A binder for this NIPSNAP domain-containing protein from Bacilli must cover a site where hydrophobic and charged side chains lie together across helices and strands. It has to bury the greasy surfaces without stranding polar groups that give up their water on binding.

Target sequence: MEVRLTKYRIKEGKSKRVDEWMDMLNENMDKVLIILKNENLYVETMFREKSSDGEFLYWYAIKGREVEVELTEEETNNKNEIIKKHMEFWEECIVPEEQPVINTEVVMIPKNIQEKMN

Starting nanobody (VHH): QVQLVESGGGLVQAGGSLRLSCAASGFTFSNYVMWWYRQAPGKEREWVAAILSGSDTSWYADSVKGRFTISRDNAKNTVYLQMNSLKPEDTAVYYCNVKVYEGLEVIESYWGQGTQVTVSA

Structure prediction before any mutation:
């Protein structure tokens, strides 16, 4: 099990486009969850911060062992549709190559919850 | 280890065509979205085209729509960029790229060395 936090800088002037990006993901949660299922991700959460130094997305994830899950044709098409839209937003909104990984110090997950994460 | 090697660049007159190739190794090629980028002198690197893993679905920057076509041959681990109706403003170093995803997060990005395309008026 891997727990990860990465900080991404949002390009200047893209705050409203990031709003649209987050709305797209929230409105399509059933399709987004196909992506997580396919890659055995338990949690993927984004946080937004605006400060005097800029605007940022913090990308938090909990991933289990890497496995590939067989998807139906419909599930594959839905996943591909979301990936296309998501990557268009990524390229428009995220400053490339400024992505420091924030150190993980302690992971505290109750045993009964951890057992569901394998 | 991931390696991307571009080829097919050169000098061409406006209105001409070129086909770029990118040979890939060190990863399961058919599982990943492949990308073309370009960087003109004095400008930031910009996205040009992308093609989804396992499908023919592709998308393009507005500046190249209708003129450029991205394609892939998974048996040869190769992605192509067919560039038609070339203009002097297409002059740039063209880079092949693969992005490694975990869920929706791009966690790593690998680049080729680039191939020069020069379009003369």
């Amino acid at each position: 099990m891997e727990v990860r936090l990465t900080k991404y800088r949002i390009k200047e002037g893209k705050s409203k486009r990031v709003d649209e990006w987050m709305d797209m993901l929230n409105e399509n949660m059933d399709k987004v969850l196909i992506i997580l299922k396919n890659e055995n991700l338990y949690v993927e959460t984004m946080f937004r911060e605006k400060s005097s130094d800029g605007e940022f997305l913090y990308w938090y994830a909990i991933k289990g062992r890497e496995v590939e899950v067989e998807l139906t044709e419909e599930e594959t098409n839905n996943k591909n549709e979301i990936i296309k839209k998501h990557m268009e937003f990524w390229e428009e909104c995220i400053v490339p190559e400024e992505q420091p990984v924030i150190n993980t110090e302690v992971v505290m997950i109750p045993k009964n919850i951890q057992e569901k994460m394998n | 280890q991931v390696q991307l090697v571009e080829s097919g660049g050169g000098l061409v007159q406006a209105g001409g065509s070129l086909r770029l190739s990118c040979a890939a190794s060190g990863f399961t090629f058919s599982n990943y979205v492949m990308w073309w980028y370009r960087q003109a002198p004095g400008k930031e690197r910009e996205w040009v085209a992308a093609i989804l893993s396992g499908s023919d679905t592709s998308w393009y920057a507005d500046s190249v729509k209708g003129r450029f076509t991205i394609s892939r041959d998974n048996a040869k681990n190769t992605v192509y960029l067919q560039m038609n109706s070339l203009k002097p403003e297409d002059t740039a170093v063209y880079y092949c790229n693969v992005k490694v995803y975990e869920g929706l997060e791009v966690i790593e990005s690998y680049w080729g060395q680039g191939t020069q395309v020069t379009v003369s008026a």

Residues are numbered sequentially along each chain, not by an antibody scheme. The structures and the effects of mutations all come from computational prediction, not measurement.

At the start, the nanobody's CDR3 reaches target strand residues Arg4, Thr6 and Tyr8, while its CDR2 and framework meet the target helix running from Asn80 to Glu91. Each candidate is compared with the reference, the best design so far.

## Candidate 1: S30K + Y101R

With S30K + Y101R, predicted binding is improved. In CDR3, Tyr101 lay against target Met87. Arginine keeps that contact, adds target Ile83 and forms a salt bridge with target Glu39, so both its hydrocarbon stem and its charged tip find partners. Position 30 in CDR1 has no steady contact either way, making arginine the likelier contributor. Both mutations enter the reference.

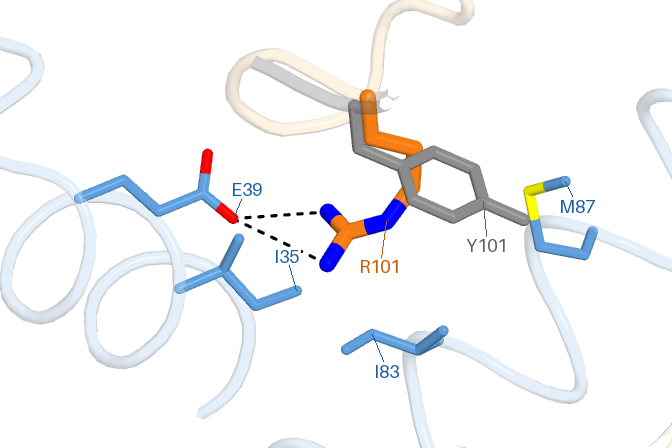
Y101R near target Glu39, Ile83 and Met87, with the old side chain gray, the new one orange and target residues blue. In every panel, a dashed line is a polar contact in that particular model; only those that persist from model to model count as bonds in the text.

## Candidate 2: G103P + E105N

Predicted affinity falls sharply with G103P + E105N, both in CDR3. Proline, which has no backbone NH, touches target Ile35, Glu39 and Leu41 but loses glycine's backbone hydrogen bond to Glu39. Asn105 still hydrogen-bonds to target Thr6 and Tyr8, yet gives up the salt bridge to Arg4 and the backbone bond to Glu44. Neighboring salt bridges also break, suggesting a displaced loop.

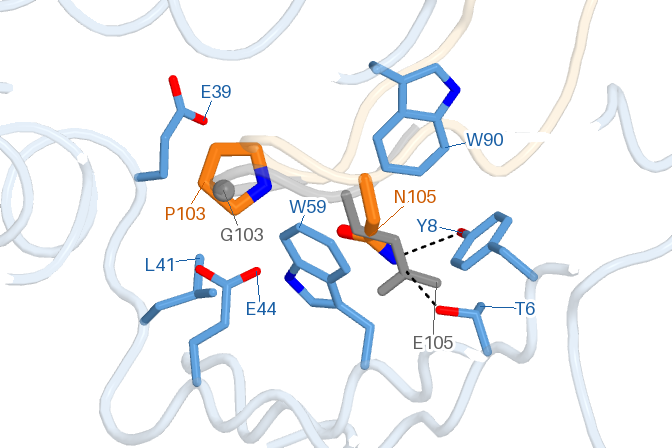
G103P + E105N with target Thr6, Tyr8, Glu39 and Glu44.

## Candidate 3: I107V + S109A

I107V + S109A leaves predicted binding essentially unchanged. Valine rests against target Arg4 as isoleucine did, and neither residue at CDR3 position 109 has a steady contact. The reference stays.

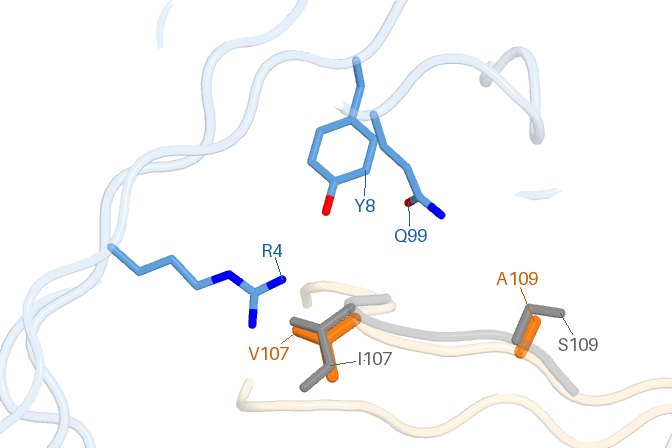
I107V + S109A with target Arg4, Tyr8 and Gln99.

## Candidate 4: G103Y + V106I

G103Y + V106I is expected to hurt greatly. Tyr103 keeps the backbone bond to target Glu39 and reaches Lys63. Ile106 retains target Tyr8 and Trp90 but loses Met87. Binder residues 101, 102 and 104 also shed contacts, as though the extra bulk unseats CDR3.

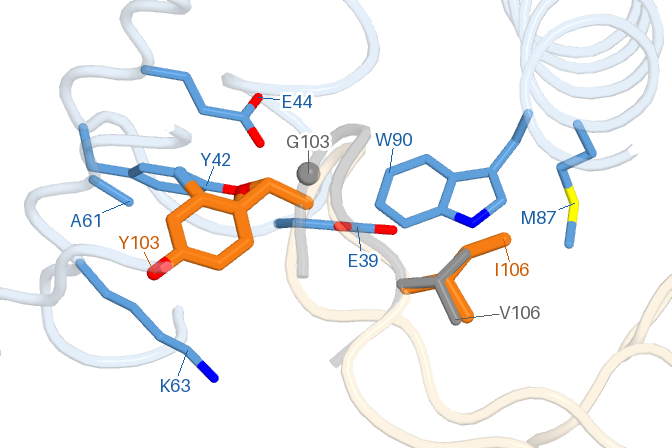
G103Y + V106I with target Glu39, Lys63, Met87 and Trp90.

## Candidate 5: S58D + G103N

Predicted binding is weaker with S58D + G103N. CDR2 position 58 has no steady contact before or after. Asn103 trades the backbone bond to target Glu39 for a hydrogen bond to Glu44 and contacts with Ile35, Leu36 and Leu41. Placing a polar amide among these hydrophobic residues may cost more than it returns.

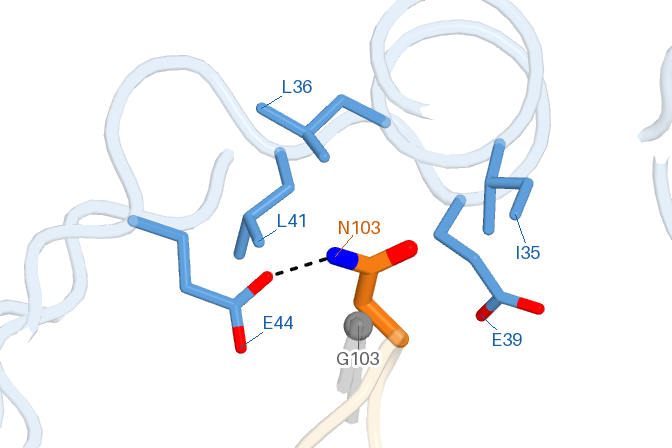
G103N with target Ile35, Leu36, Glu39, Leu41 and Glu44.

## Candidate 6: I107V + E108D

I107V + E108D is predicted to stabilize the complex greatly. Val107 still meets target Arg4, and CDR3 position 108 makes no steady contact. Elsewhere, binder Asn31, Val33 and Thr57 gain contacts with target Glu39, Met87 and Asn80, respectively, while binder Glu105 loses its bridge to Arg4. Since I107V appeared in the neutral candidate 3, E108D or the pairing probably matters, perhaps through loop shape. Both mutations join the reference.

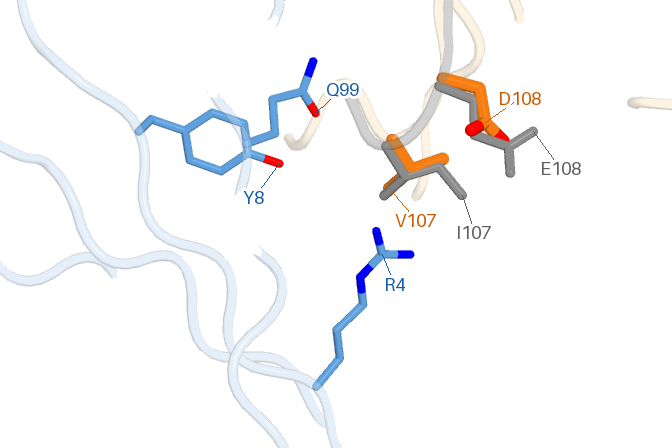
I107V + E108D with target Arg4, Tyr8 and Gln99.

## Candidate 7: E102D + L104F

E102D + L104F reduces predicted binding. In CDR3, Asp102 keeps the salt bridge to target Lys63 and adds one to Arg4. Phe104 retains leucine's contacts with target Leu25, Glu44 and His86 and reaches further hydrophobic residues, including Val32 and Ile35. However, binder Asn31, Val33 and Leu52 lose contacts, so the local gains may come at the expense of the overall fit.

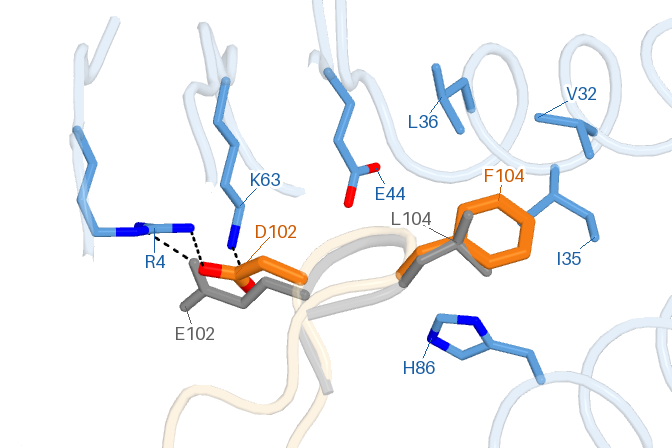
E102D + L104F with target Arg4, Val32, Ile35, Lys63 and His86.

## Candidate 8: L52V + W59L

Predicted affinity holds about level with L52V + W59L. These smaller CDR2 side chains let go of target Asn80 and Met87 but retain Ile83, Lys84 and Glu88. Binder Thr57 picks up target Lys84, which may compensate. The reference is kept.

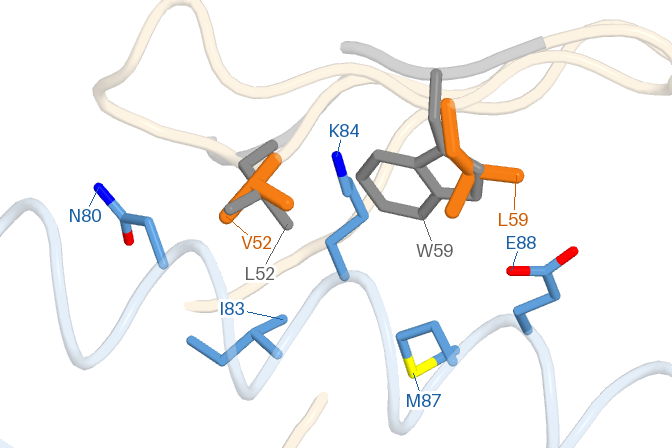
L52V + W59L with target Asn80, Ile83, Lys84, Met87 and Glu88.

## Candidate 9: S55G + E102Y

For S55G + E102Y, predicted binding is much weaker. Gly55 in CDR2 loses only a glancing contact with target Asn80. Tyr102 removes a like-charge approach to target Glu2, but can only lie against Lys63, where glutamate formed a salt bridge. That lost charge pair is a plausible cause, and binder Asn31, Val33 and Leu52 lose contacts too.

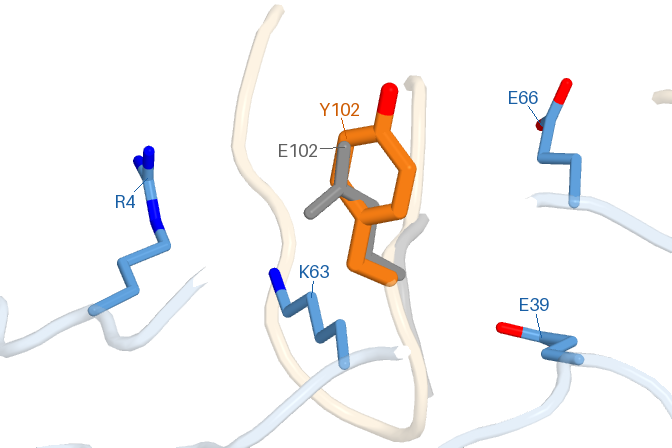
E102Y with target Arg4, Glu39, Lys63 and Glu66.

## Candidate 10: N31R + E102D

N31R + E102D is expected to hurt. In CDR1, Arg31 abandons asparagine's contact with target Glu39 for a salt bridge to Glu66, and Asp102 again bridges target Arg4 and Lys63. Meanwhile binder Val33, Thr57 and Trp59 lose contacts with target Met87 or Asn80. The new charge pairs apparently fail to offset looser packing along that helix.

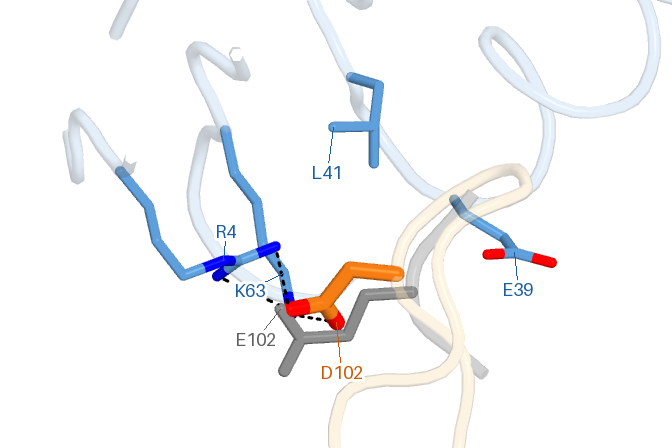
E102D with target Arg4, Glu39, Leu41 and Lys63.

## Candidate 11: V33I + R101Y

V33I + R101Y is predicted to destabilize the complex severely. Ile33 in CDR1 loses target Met87 and only grazes Ile83. Restoring Tyr101 keeps target Met87 but forfeits Ile83 and the Glu39 salt bridge. This agrees with candidate 1 in favoring arginine, though V33I may share the cost.

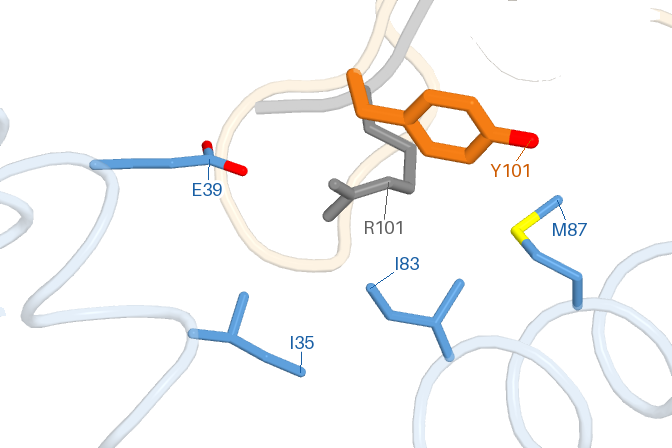
R101Y with target Ile35, Glu39, Ile83 and Met87.

## Candidate 12: R101K + E105F

Predicted affinity drops steeply with R101K + E105F. Lysine preserves the bridge to target Glu39 but not arginine's contacts with Ile83 and Met87. Phe105 lies against target Trp59, Tyr60 and Ala61, and its ring cannot replace the hydrogen bonds to Thr6 and Tyr8. Its backbone bond to target Glu44 also disappears. Either mutation could account for the decline.

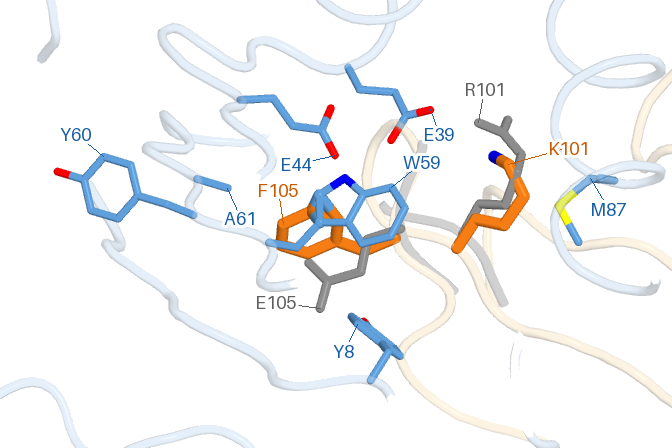
R101K + E105F with target Tyr8, Glu39, Glu44, Trp59 and Met87.

## Candidate 13: N31R + E105Q

With N31R + E105Q, predicted binding is reduced. Gln105 reproduces glutamate's contacts without its charge, and Arg31 bridges target Glu39 and Glu66. Binder Val33, Thr57 and Trp59 lose the same contacts as in candidate 10. The repetition casts suspicion on N31R, although neither candidate isolates it.

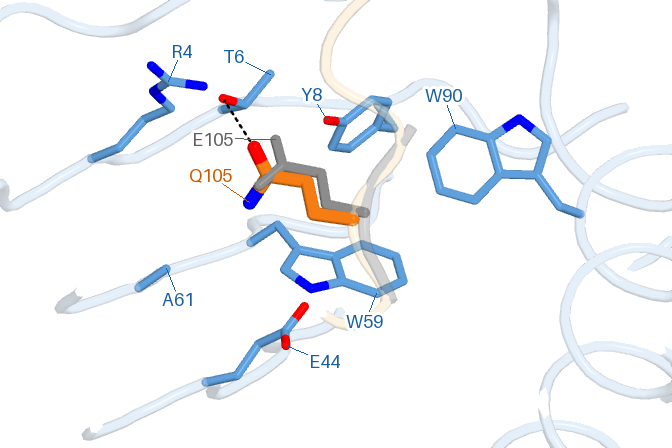
E105Q with target Thr6, Tyr8, Glu44 and Trp59.

## Candidate 14: S55T + K99Y

S55T + K99Y makes little difference to predicted binding. Thr55 brushes target Asn80 as serine did. At the base of CDR3, Tyr99 keeps lysine's contact with target Met87 but loses the salt bridge to Glu91, which therefore seems dispensable. Neither mutation is carried forward.

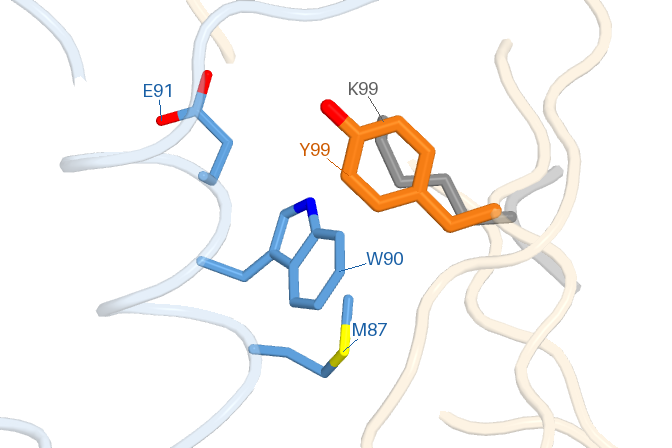
K99Y with target Met87, Trp90 and Glu91.

## Candidate 15: L52K + R101K

Predicted binding is far weaker with L52K + R101K. Leu52 and Arg101 both touched target Ile83, and charging the former may disrupt that hydrophobic contact. The model cannot place this candidate reliably, however, so its contacts offer no explanation.

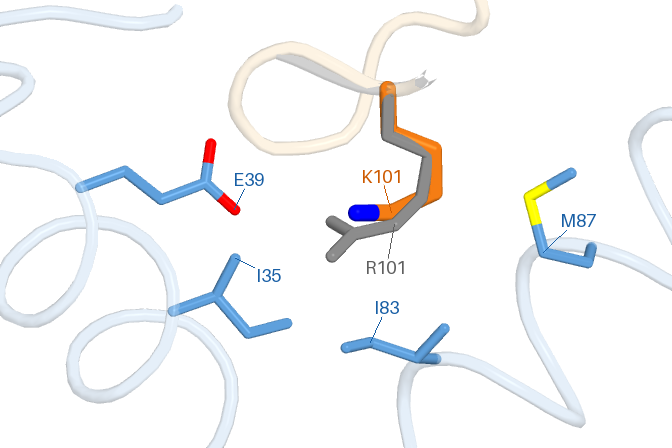
R101K with target Ile35, Glu39, Ile83 and Met87.

## Candidate 16: K30Y + G103N

K30Y + G103N lowers predicted affinity greatly. Tyr30 loses lysine's faint contact with target Glu66. Asn103 again sits among target Ile35, Leu36 and Leu41, now hydrogen-bonding to Glu44 and the Leu36 backbone while keeping the Glu39 bond. The contacts do not explain so large a loss, but every replacement of Gly103 has accompanied a decline, suggesting that the loop needs glycine's small size or flexibility.

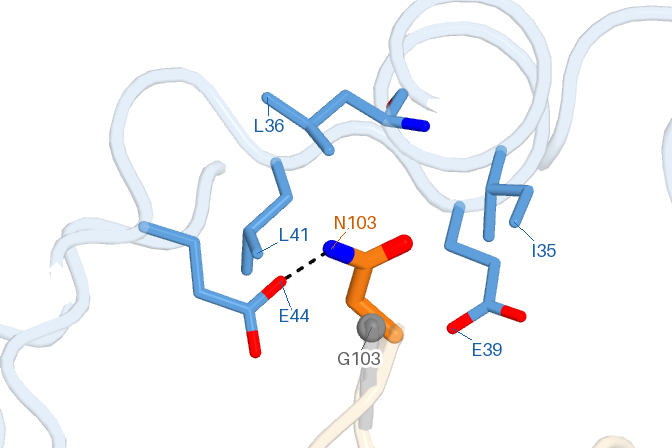
G103N with target Ile35, Leu36, Glu39, Leu41 and Glu44.

## Candidate 17: N31V + E105D

Predicted binding is about the same with N31V + E105D. Val31 maintains the contact with target Glu39, although binder Val33 loses target Met87. Asp105 preserves the hydrogen bonds to target Thr6, Tyr8 and Glu44, so a shorter acid appears to serve. The reference stands.

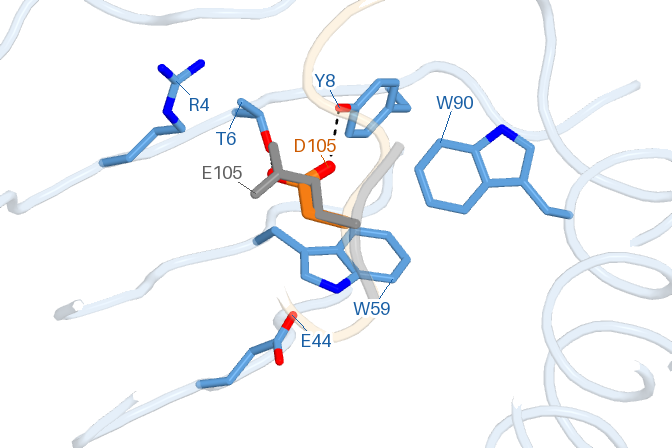
E105D with target Thr6, Tyr8, Glu44 and Trp59.

## What this target asks of a binder

The best design is candidate 6, carrying S30K + Y101R + I107V + E108D, and its predicted binding is much stronger than that of the starting nanobody.

Final sequence: QVQLVESGGGLVQAGGSLRLSCAASGFTFKNYVMWWYRQAPGKEREWVAAILSGSDTSWYADSVKGRFTISRDNAKNTVYLQMNSLKPEDTAVYYCNVKVREGLEVVDSYWGQGTQVTVSA

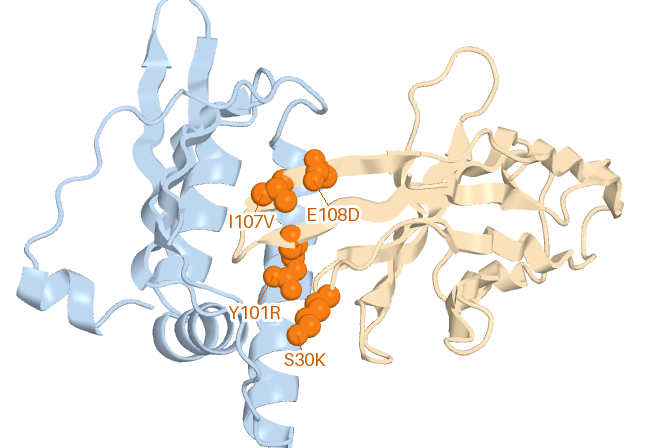
The final complex, with the target pale blue, the binder pale orange and side chains that differ from the start as orange spheres.

The predictions favor an interface carried by CDR3, although the paired mutations make each assignment an inference. Position 101 suits arginine, which pairs with target Glu39 while covering Ile83 and Met87. Position 102 suits glutamate facing target Lys63, and position 103 glycine. Leu104 and Val106 supply moderate hydrophobic bulk and backbone hydrogen bonds, while an acid at 105 bonds to target Thr6 and Tyr8. Val107 with Asp108 appears to help indirectly.

Around this loop, the predictions favor keeping target Met87 covered, as binder Val33, Trp35 and Trp59 do. There is some latitude for smaller hydrophobic residues at 52 and 59, valine at 31 and tyrosine at 99. They argue against replacing Gly103, putting lysine at 101 or arginine at 31, and introducing aromatic rings at 102 through 105. Extra salt bridges or local contacts bring no predicted gain here when the rest of the interface loosens to accommodate them.